Q: What surface does this minibinder cover on its target, a phosphodiester glycosidase family protein from Paenibacillus, or possibly one domain of it?
Target: MQTVTVSLLHPSVKLDAVLAGNTVGKTEALASIAKRSNAAAAINGTFFDAYTKGTYYAPYGYIISGGKMLKNSPGDKRTVFAYDGNLLAELIPGSEFKNRFDSGSIQGALQAGPRLLVNGKVSLNVLAEGFKDPKILTGGGSRSALGLTRDHKLILLTSGGATIPQLAEIMKQAGAYQAMNLDGGASSGLYYNGKYLTTPGRLISNALVVQTK
Starting binder: QRRRDVEEIFELLEEMADEEDRAALRRVRRTGSFDEKLELFSRFSIERLEDIRESGGDREEIERQRERLRRIFRKMREVVAKSGDGPPIETVRQ

Folding the sequences together gives this model.
């Protein structure tokens, strides 16, 4: 288990959702995304079509950066991590996200899931979020997750092997009050201070980066 | 400025709170350390975000409450900036 904990109240902290190659449909190494973003930390982002036979690696879910919708995902019920210009962050049900984005305050967001914790308690509604993949429903594997604490910290976490219920408990024990799953398996990666804490087994579509001055 | 910003945050939180929460806010406002006040601000703001999301209330009222929370969070960041407290990345665990 690897973690990085970030103070969202610290004035030097910035977040960004960064696409591989700065465009939808590409892949890139997590460390490459982190380095060109001058990131202190980074974690892999949304699910994507990693096994396409073509050259377009479609990300799945909403992606917002700089207040702009880079990827739309209408009807997608999965959980969205979102933050405004002052890094007030929240986990938003996918069904509610479009209305929240249209209010104009969202600066960045990444959709994944399932939701793991609501208000400090394990809360799993995996089928209701539309997940059908056995790796999410019942399987174990390498996991990436993020959590928000009651004192406005962002927890970035990777685990070498966990079921979704095990990951929810891991996030609870790590101190998260709200938590969600991110893309996992070979996509799972965590970068800190120039090095991998967890090395992805593949190039990825996008990442959440943490920048400090 | 820090003291005034902290007082403004309490005023905003007390306007949003129900009676039980107001009593807790007033106790910490009077007797709490700076760290206790900052922790309370953070906790209350997170809880209010979830309450607003789930309220199902009038859209204009929901947006007014979100704007109040954004104002509170901005002031909390200003308070942290003036205090010089802590590093931006607080823990790395393996």
């Amino acid at each position: 288990m690897q973690t990085v904990t970030v103070s969202l109240l610290h004035p030097s902290v910035k977040l960004d959702a960064v696409l591989a190659g700065n465009t939808v449909g590409k892949t890139e190494a997590l460390a490459s995304i982190a380095k060109r973003s001058n990131a202190a930390a980074a974690i892999n982002g949304t699910f994507f079509d990693a096994y396409t036979k073509g050259t377009y690696y479609a990300p799945y879910g909403y992606i917002i950066s700089g207040g702009k919708m880079l990827k739309n995902s209408p009807g997608d019920k999965r959980t969205v991590f979102a933050y405004d210009g002052n890094l007030l962050a929240e986990l938003i049900p996918g069904s509610e996200f479009k209305n929240r984005f249209d209010s104009g305050s969202i600066q960045g967001a990444l959709q994944a899931g399932p939701r793991l914790l609501v208000n400090g308690k394990v809360s799993l509604n995996v089928l209701a979020e539309g997940f059908k993949d056995p790796k999410i429903l019942t399987g174990g594997g390498s996991r990436s997750a993020l959590g928000l604490t009651r004192d406005h910290k962002l927890i970035l976490l990777t685990s070498g092997g966990a079921t979704i219920p095990q990951l929810a408990e891991i996030m609870k024990q790590a101190g998260a009050y709200q938590a969600m799953n991110l893309d996992g398996g070979a996509s799972s990666g965590l970068y800190y201070n120039g090095k991998y804490l967890t090395t992805p087994g593949r190039l990825i579509s996008n990442a959440l980066v943490v920048q400090t001055k | 400025q820090r003291r005034r910003d902290v007082e403004e945050i309490f005023e905003l939180l007390e306007e949003m709170a129900d009676e039980e929460d107001r009593a807790a806010l007033r106790r910490v406002r009077r007797t709490g350390s700076f760290d206790e006040k900052l922790e309370l601000f953070s906790r209350f703001s997170i809880e209010r975000l979830e309450d607003i999301r789930e309220s199902g209330g009038d859209r204009e009222e929901i947006e007014r409450q979100r704007e109040r929370l954004r104002r509170i969070f901005r002031k909390m960041r200003e308070v942290v900036a003036k205090s010089g407290d802590g590093p931006p990345i607080e823990t790395v665990r393996q």

A: Binder helices 3 and 4 cover a patch around target L9, L88 and H152, bordered by R100, R115 and R150. The binder's tail pairs with the target's N-terminal strand. All structures and outcomes here come from computation, with no affinity measured. Each mutant is compared with the incumbent, the best design so far.

Q: What happens with binder R53→L and R77→E, in helices 3 and 4?

A: The pair is predicted to be severely damaging. R53 lay against target P93, while R77 touched target L9 and N86 and hydrogen-bonded to the L8 backbone. Glutamate cannot donate such a bond, but the mutant has no reliable placement, and neither replacement can be singled out.

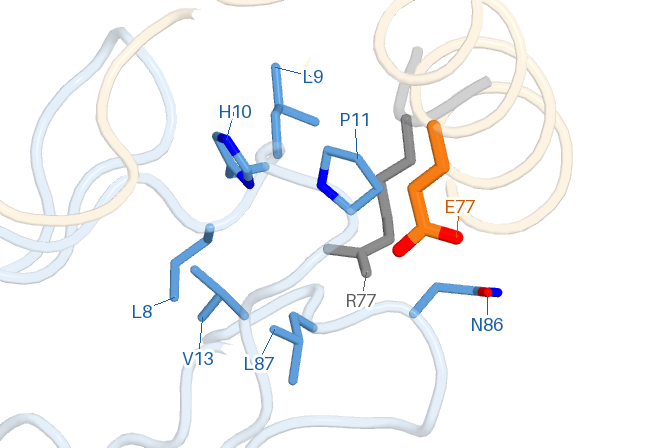
Binder R77→E near target L8, L9 and N86, with the old side chain gray, the new one orange and target residues blue. Only one of the repeated predictions is pictured each time, with dashes for its possible hydrogen bonds; a bond that most other predictions lack is treated as absent in the text.

Q: And E90→K in the binder's strand?

A: This is predicted to be tolerated. Both residues pair with target T5 through the backbone, which probably explains the indifference to charge.

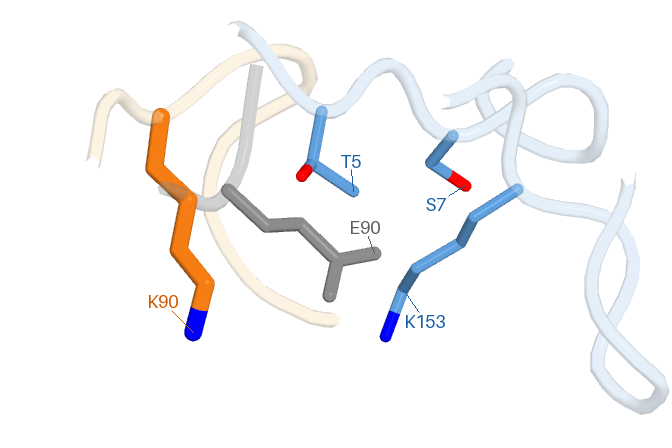
Binder E90→K beside target T5, S7 and K153.

Q: How does E50→Q fare in helix 3?

A: No real change is predicted. Neutral glutamine gives up the salt bridge to target R115 and only grazes it, so that bridge appears dispensable.

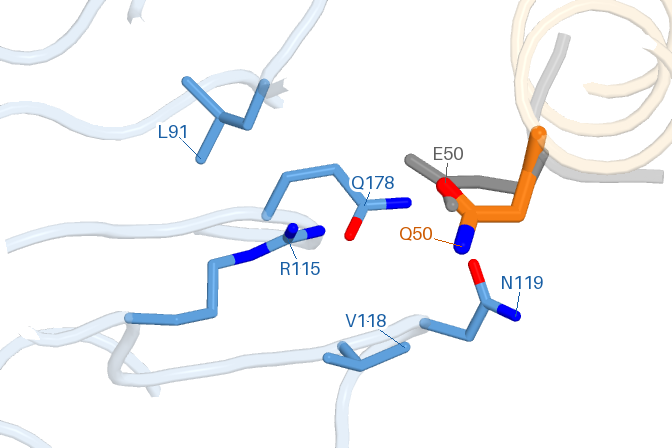
Binder E50→Q near target R115, V118 and N119.

Q: What about R43→K in the same helix?

A: Lysine is predicted to be tolerated. Like arginine, it rests against target R150, keeping two positive charges close together.

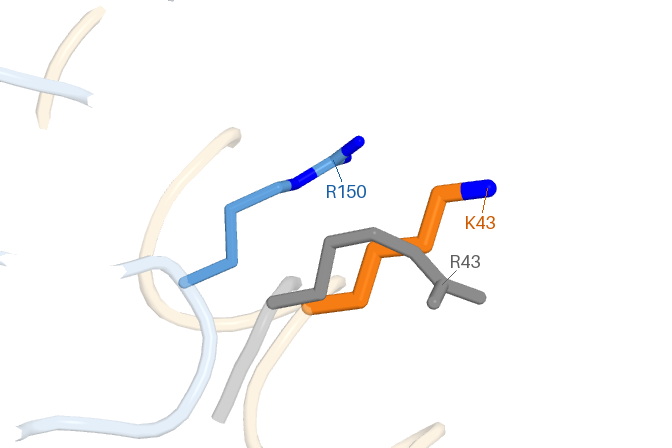
Binder R43→K beside target R150.

Q: What does R53→V do?

A: The prediction is neutral. The short valine loses both the contact with target P93 and the proximity to positively charged R115, so a loss and a relief may cancel.

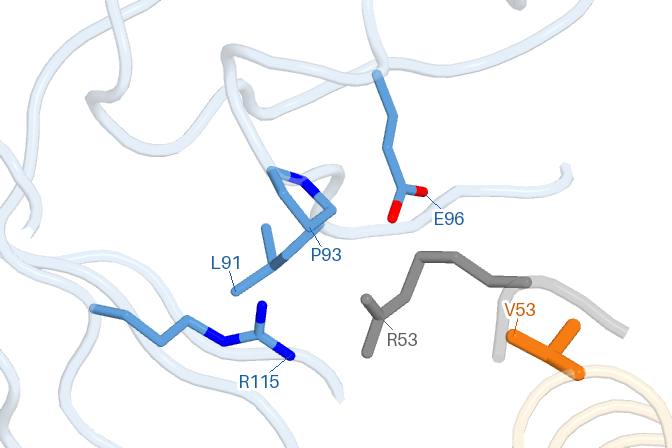
Binder R53→V near target P93, E96 and R115.

Q: And R66→K in helix 4?

A: It is predicted to be damaging, and is dropped. Arginine formed a salt bridge with target E90 and lay against R100. Lysine holds no lasting contact, and binder R70 also leaves target S105. Arginine's reach and broad, flat tip may matter more than charge alone.

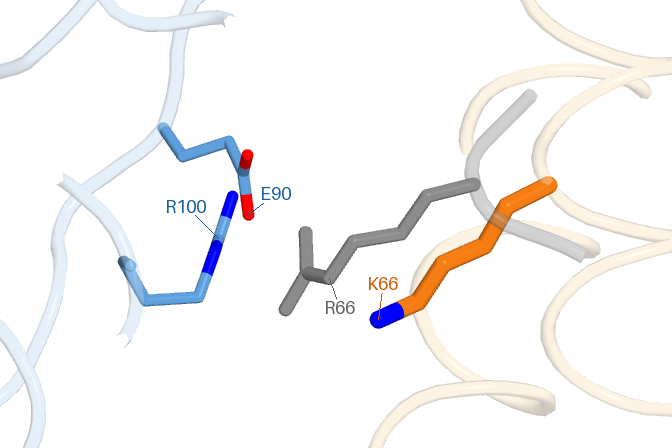
Binder R66→K near target E90 and R100.

Q: What of E63→H with R77→Y, both in helix 4?

A: Heavy damage is predicted. E63 only brushed target S103, whereas R77 bonded to the target backbone at L8. No dependable arrangement emerges for the mutant. Both pairs replacing R77 fare badly, which casts suspicion on its loss without isolating it.

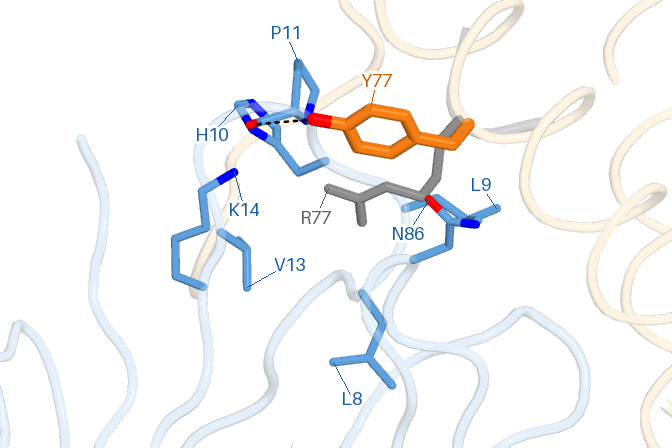
Binder R77→Y near target L8, L9 and N86.

Q: How about S42→G in helix 3?

A: Glycine is predicted to be tolerated. Serine touched target D151 and H152, with a backbone hydrogen bond to the latter. Glycine merely skims them, so these contacts seem to add little.

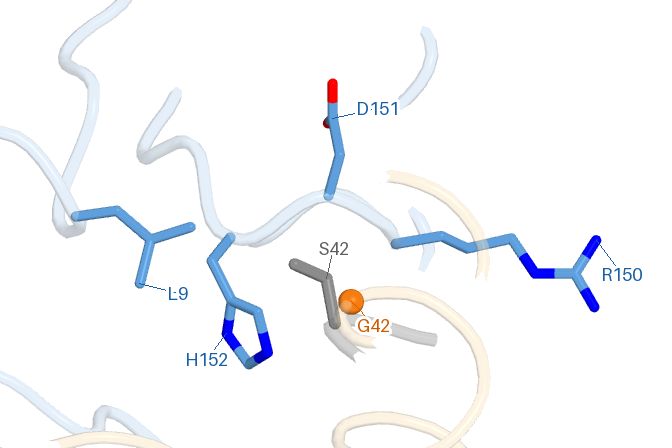
Binder S42→G beside target R150, D151 and H152.

Q: And R93→Q near the binder's tip?

A: It makes no predicted difference. Both side chains only graze target M1 and Q2, so there is probably little to lose.

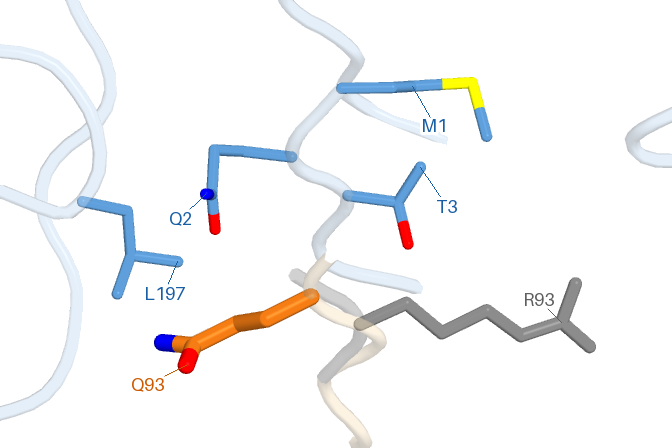
Binder R93→Q near target M1, Q2 and L197.

Q: What comes of M76→F in helix 4?

A: The replacement is predicted to be tolerated. Methionine nestled against target L9, while the stiffer ring hardly reaches it. The incumbent is still the starting design.

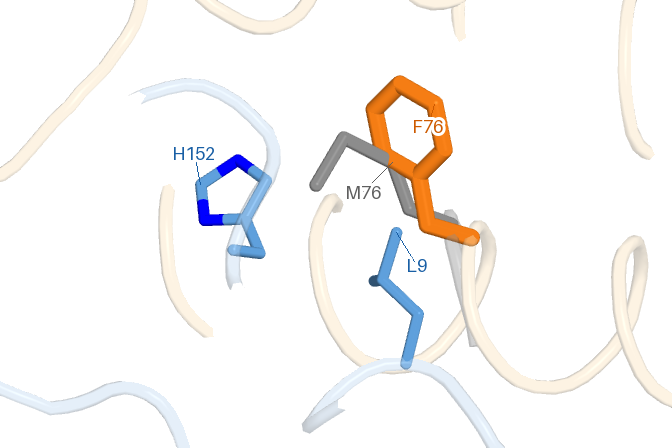
Binder M76→F near target L9 and H152.

Q: What about E47→D in helix 3?

A: This is predicted to be advantageous, and becomes the incumbent. Both acids form a salt bridge with target R150, while binder R70 no longer sits near target R100. The shorter acid may hold its bridge with less flexibility, though the contacts leave the cause open.

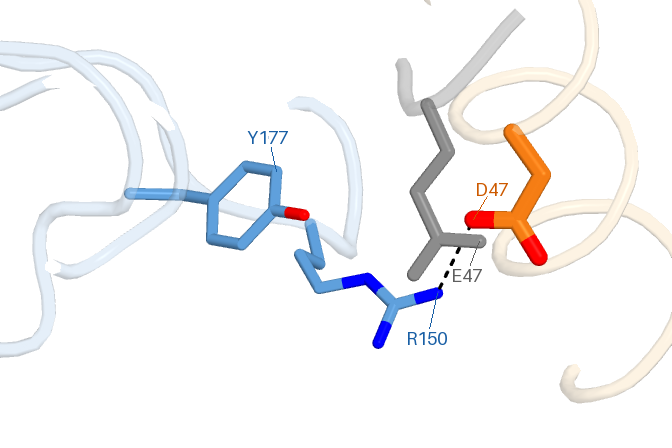
Binder E47→D beside target R150 and Y177.

Q: And I46→M in helix 3 with V92→D in the strand?

A: Together they are predicted to be advantageous, and both are kept. Methionine lies against target R150, H152 and Y177, as isoleucine did. Valine scarcely met target T3, but D92 pairs backbones with it, and binder D47 gains a hydrogen bond to target Y177. Flexible packing or longer strand pairing could help, but the credit cannot be divided.

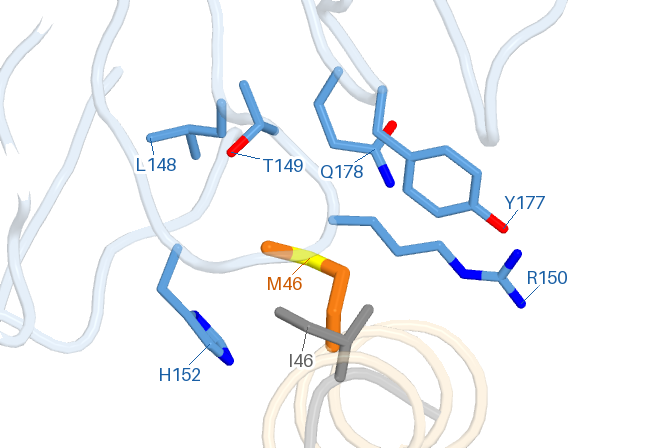
Binder I46→M among target R150, H152 and Y177.

Q: What follows from I89→R and Q94→L in the tail?

A: The pair is predicted to be tolerated, though not adopted. Isoleucine sat against target V6, Y192 and T212; arginine instead approaches the like-charged K153. Position 94 stays marginal, near target M1. Backbone pairing with target T3 and T5 disappears, and new contacts from binder P88 and E90 may compensate.

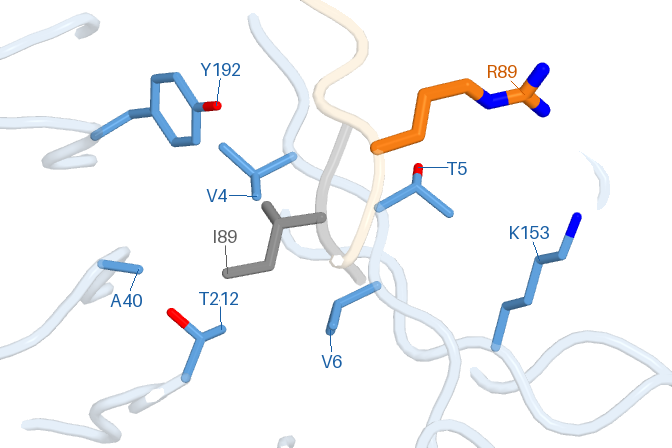
Binder I89→R near target V6, K153, Y192 and T212.

Q: How do L38→I in helix 3 and G86→T in the following tail's loop fare?

A: Their predicted effect is neutral. Position 38 loses only a faint contact with target L9. Threonine keeps glycine's backbone hydrogen bond to target H10, which needs no particular side chain.

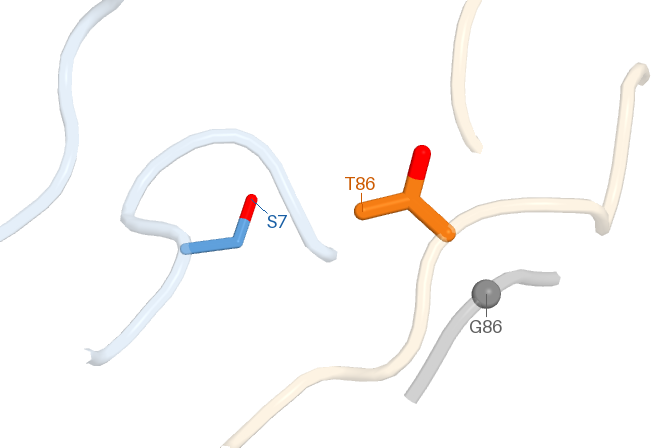
Binder G86→T near target S7.

Q: And P88→A in that loop?

A: Alanine is predicted to be tolerated. It loses target T212 but still touches H10 and pairs backbones with S7, suggesting that the proline ring is optional.

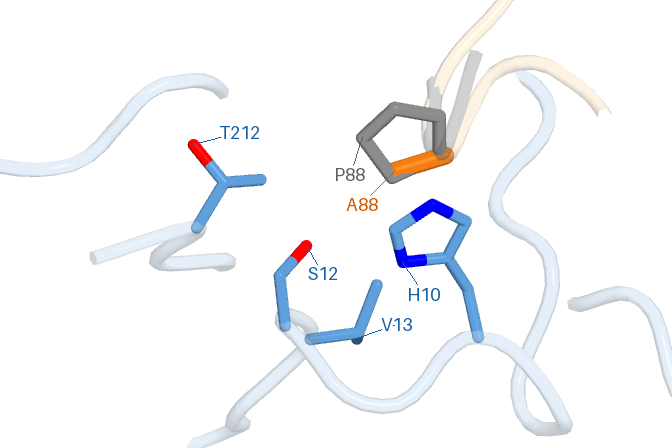
Binder P88→A near target H10 and T212.

Q: What happens with R53→F in helix 3 and I89→K in the strand?

A: This combination is predicted to be strongly damaging. Phenylalanine touches target P93 and E96 but cannot keep the salt bridge that R53 makes with E96 in the incumbent. Lysine abandons target V6, Y192 and T212, and pairing with T5 is lost. Yet other mutants shed contacts at each position harmlessly, so the size of the drop is unexplained.

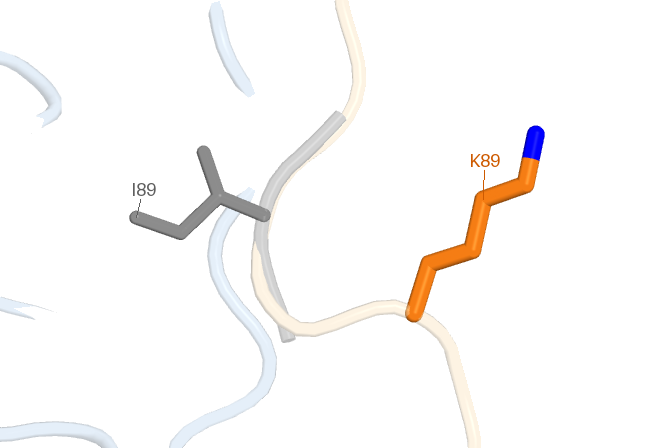
Binder I89→K, with the old binder laid onto the new pose and no target residue close enough to draw.

Q: What about F73→L in helix 4?

A: Leucine is predicted to be damaging, and is dropped. The ring spanned target L9, N86, L87, L88 and H152, whereas leucine reaches only L88 and H152. The smaller side chain probably underfills this largely hydrophobic patch.

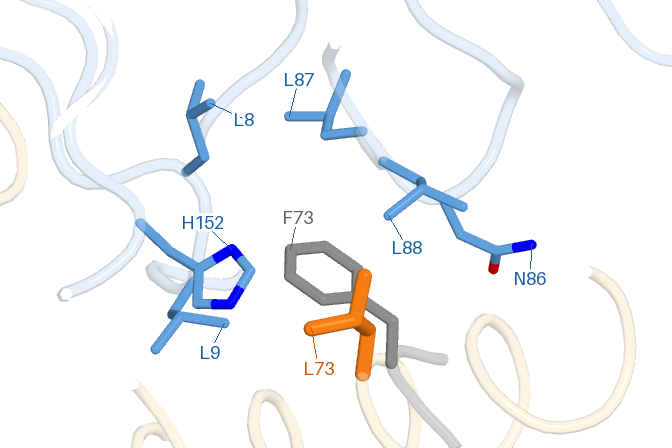
Binder F73→L among target L9, N86, L87, L88 and H152.

Q: And R43→A in helix 3?

A: Alanine is predicted to be advantageous, and is kept. It still touches target R150 but brings no positive charge, and binder F73 gains contact with target L8. Since lysine changed nothing, relief of charge repulsion is a plausible reason.

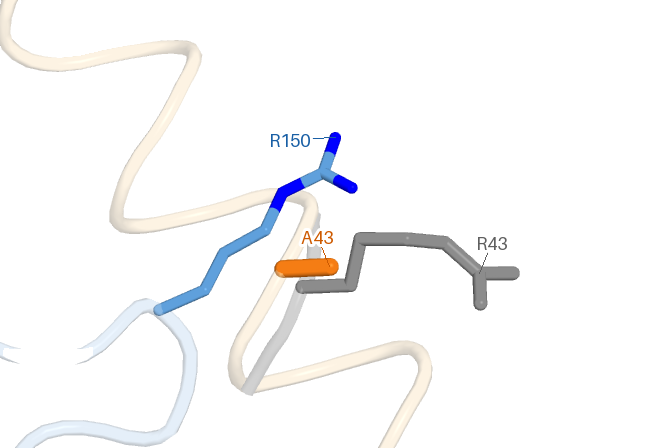
Binder R43→A beside target R150.

Q: Which design comes out best overall?

A: The one carrying R43→A, I46→M, E47→D and V92→D. Its modelled interface is confident, and it is predicted to be far better than the start.
Final binder: QRRRDVEEIFELLEEMADEEDRAALRRVRRTGSFDEKLELFSAFSMDRLEDIRESGGDREEIERQRERLRRIFRKMREVVAKSGDGPPIETDRQ

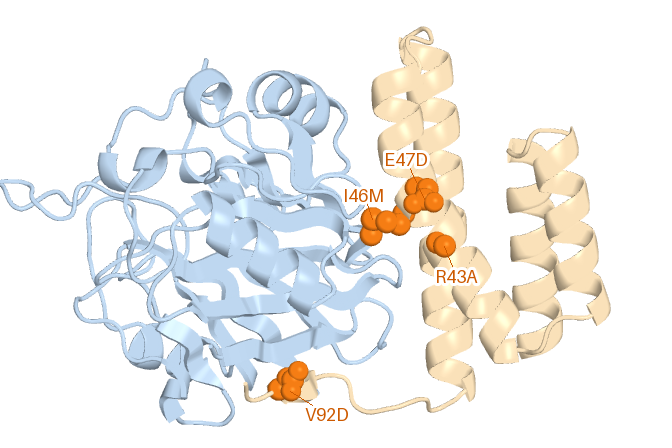
The whole final complex, with the target pale blue, the binder pale orange and side chains that differ from the start as orange spheres.

Q: What does this target want from a binder?

A: The predictions favor a large aromatic at binder position 73, over target L9 and L88, and arginine at 66, near target E90 and R100. Arginine at 77, bonding to the target backbone, also looks worth keeping, though it is only replaced within pairs.

Around target R150, they favor a small, uncharged residue at binder 43 and aspartate at 47. Methionine at 46 and aspartate at 92 are supported only together. The tail pairs through its backbone and accepts varied side chains, and binder 42, 50 and 76 also allow change.

The predictions argue against positive charge at 43, leucine at 73, lysine at 66, and combining phenylalanine at 53 with lysine at 89.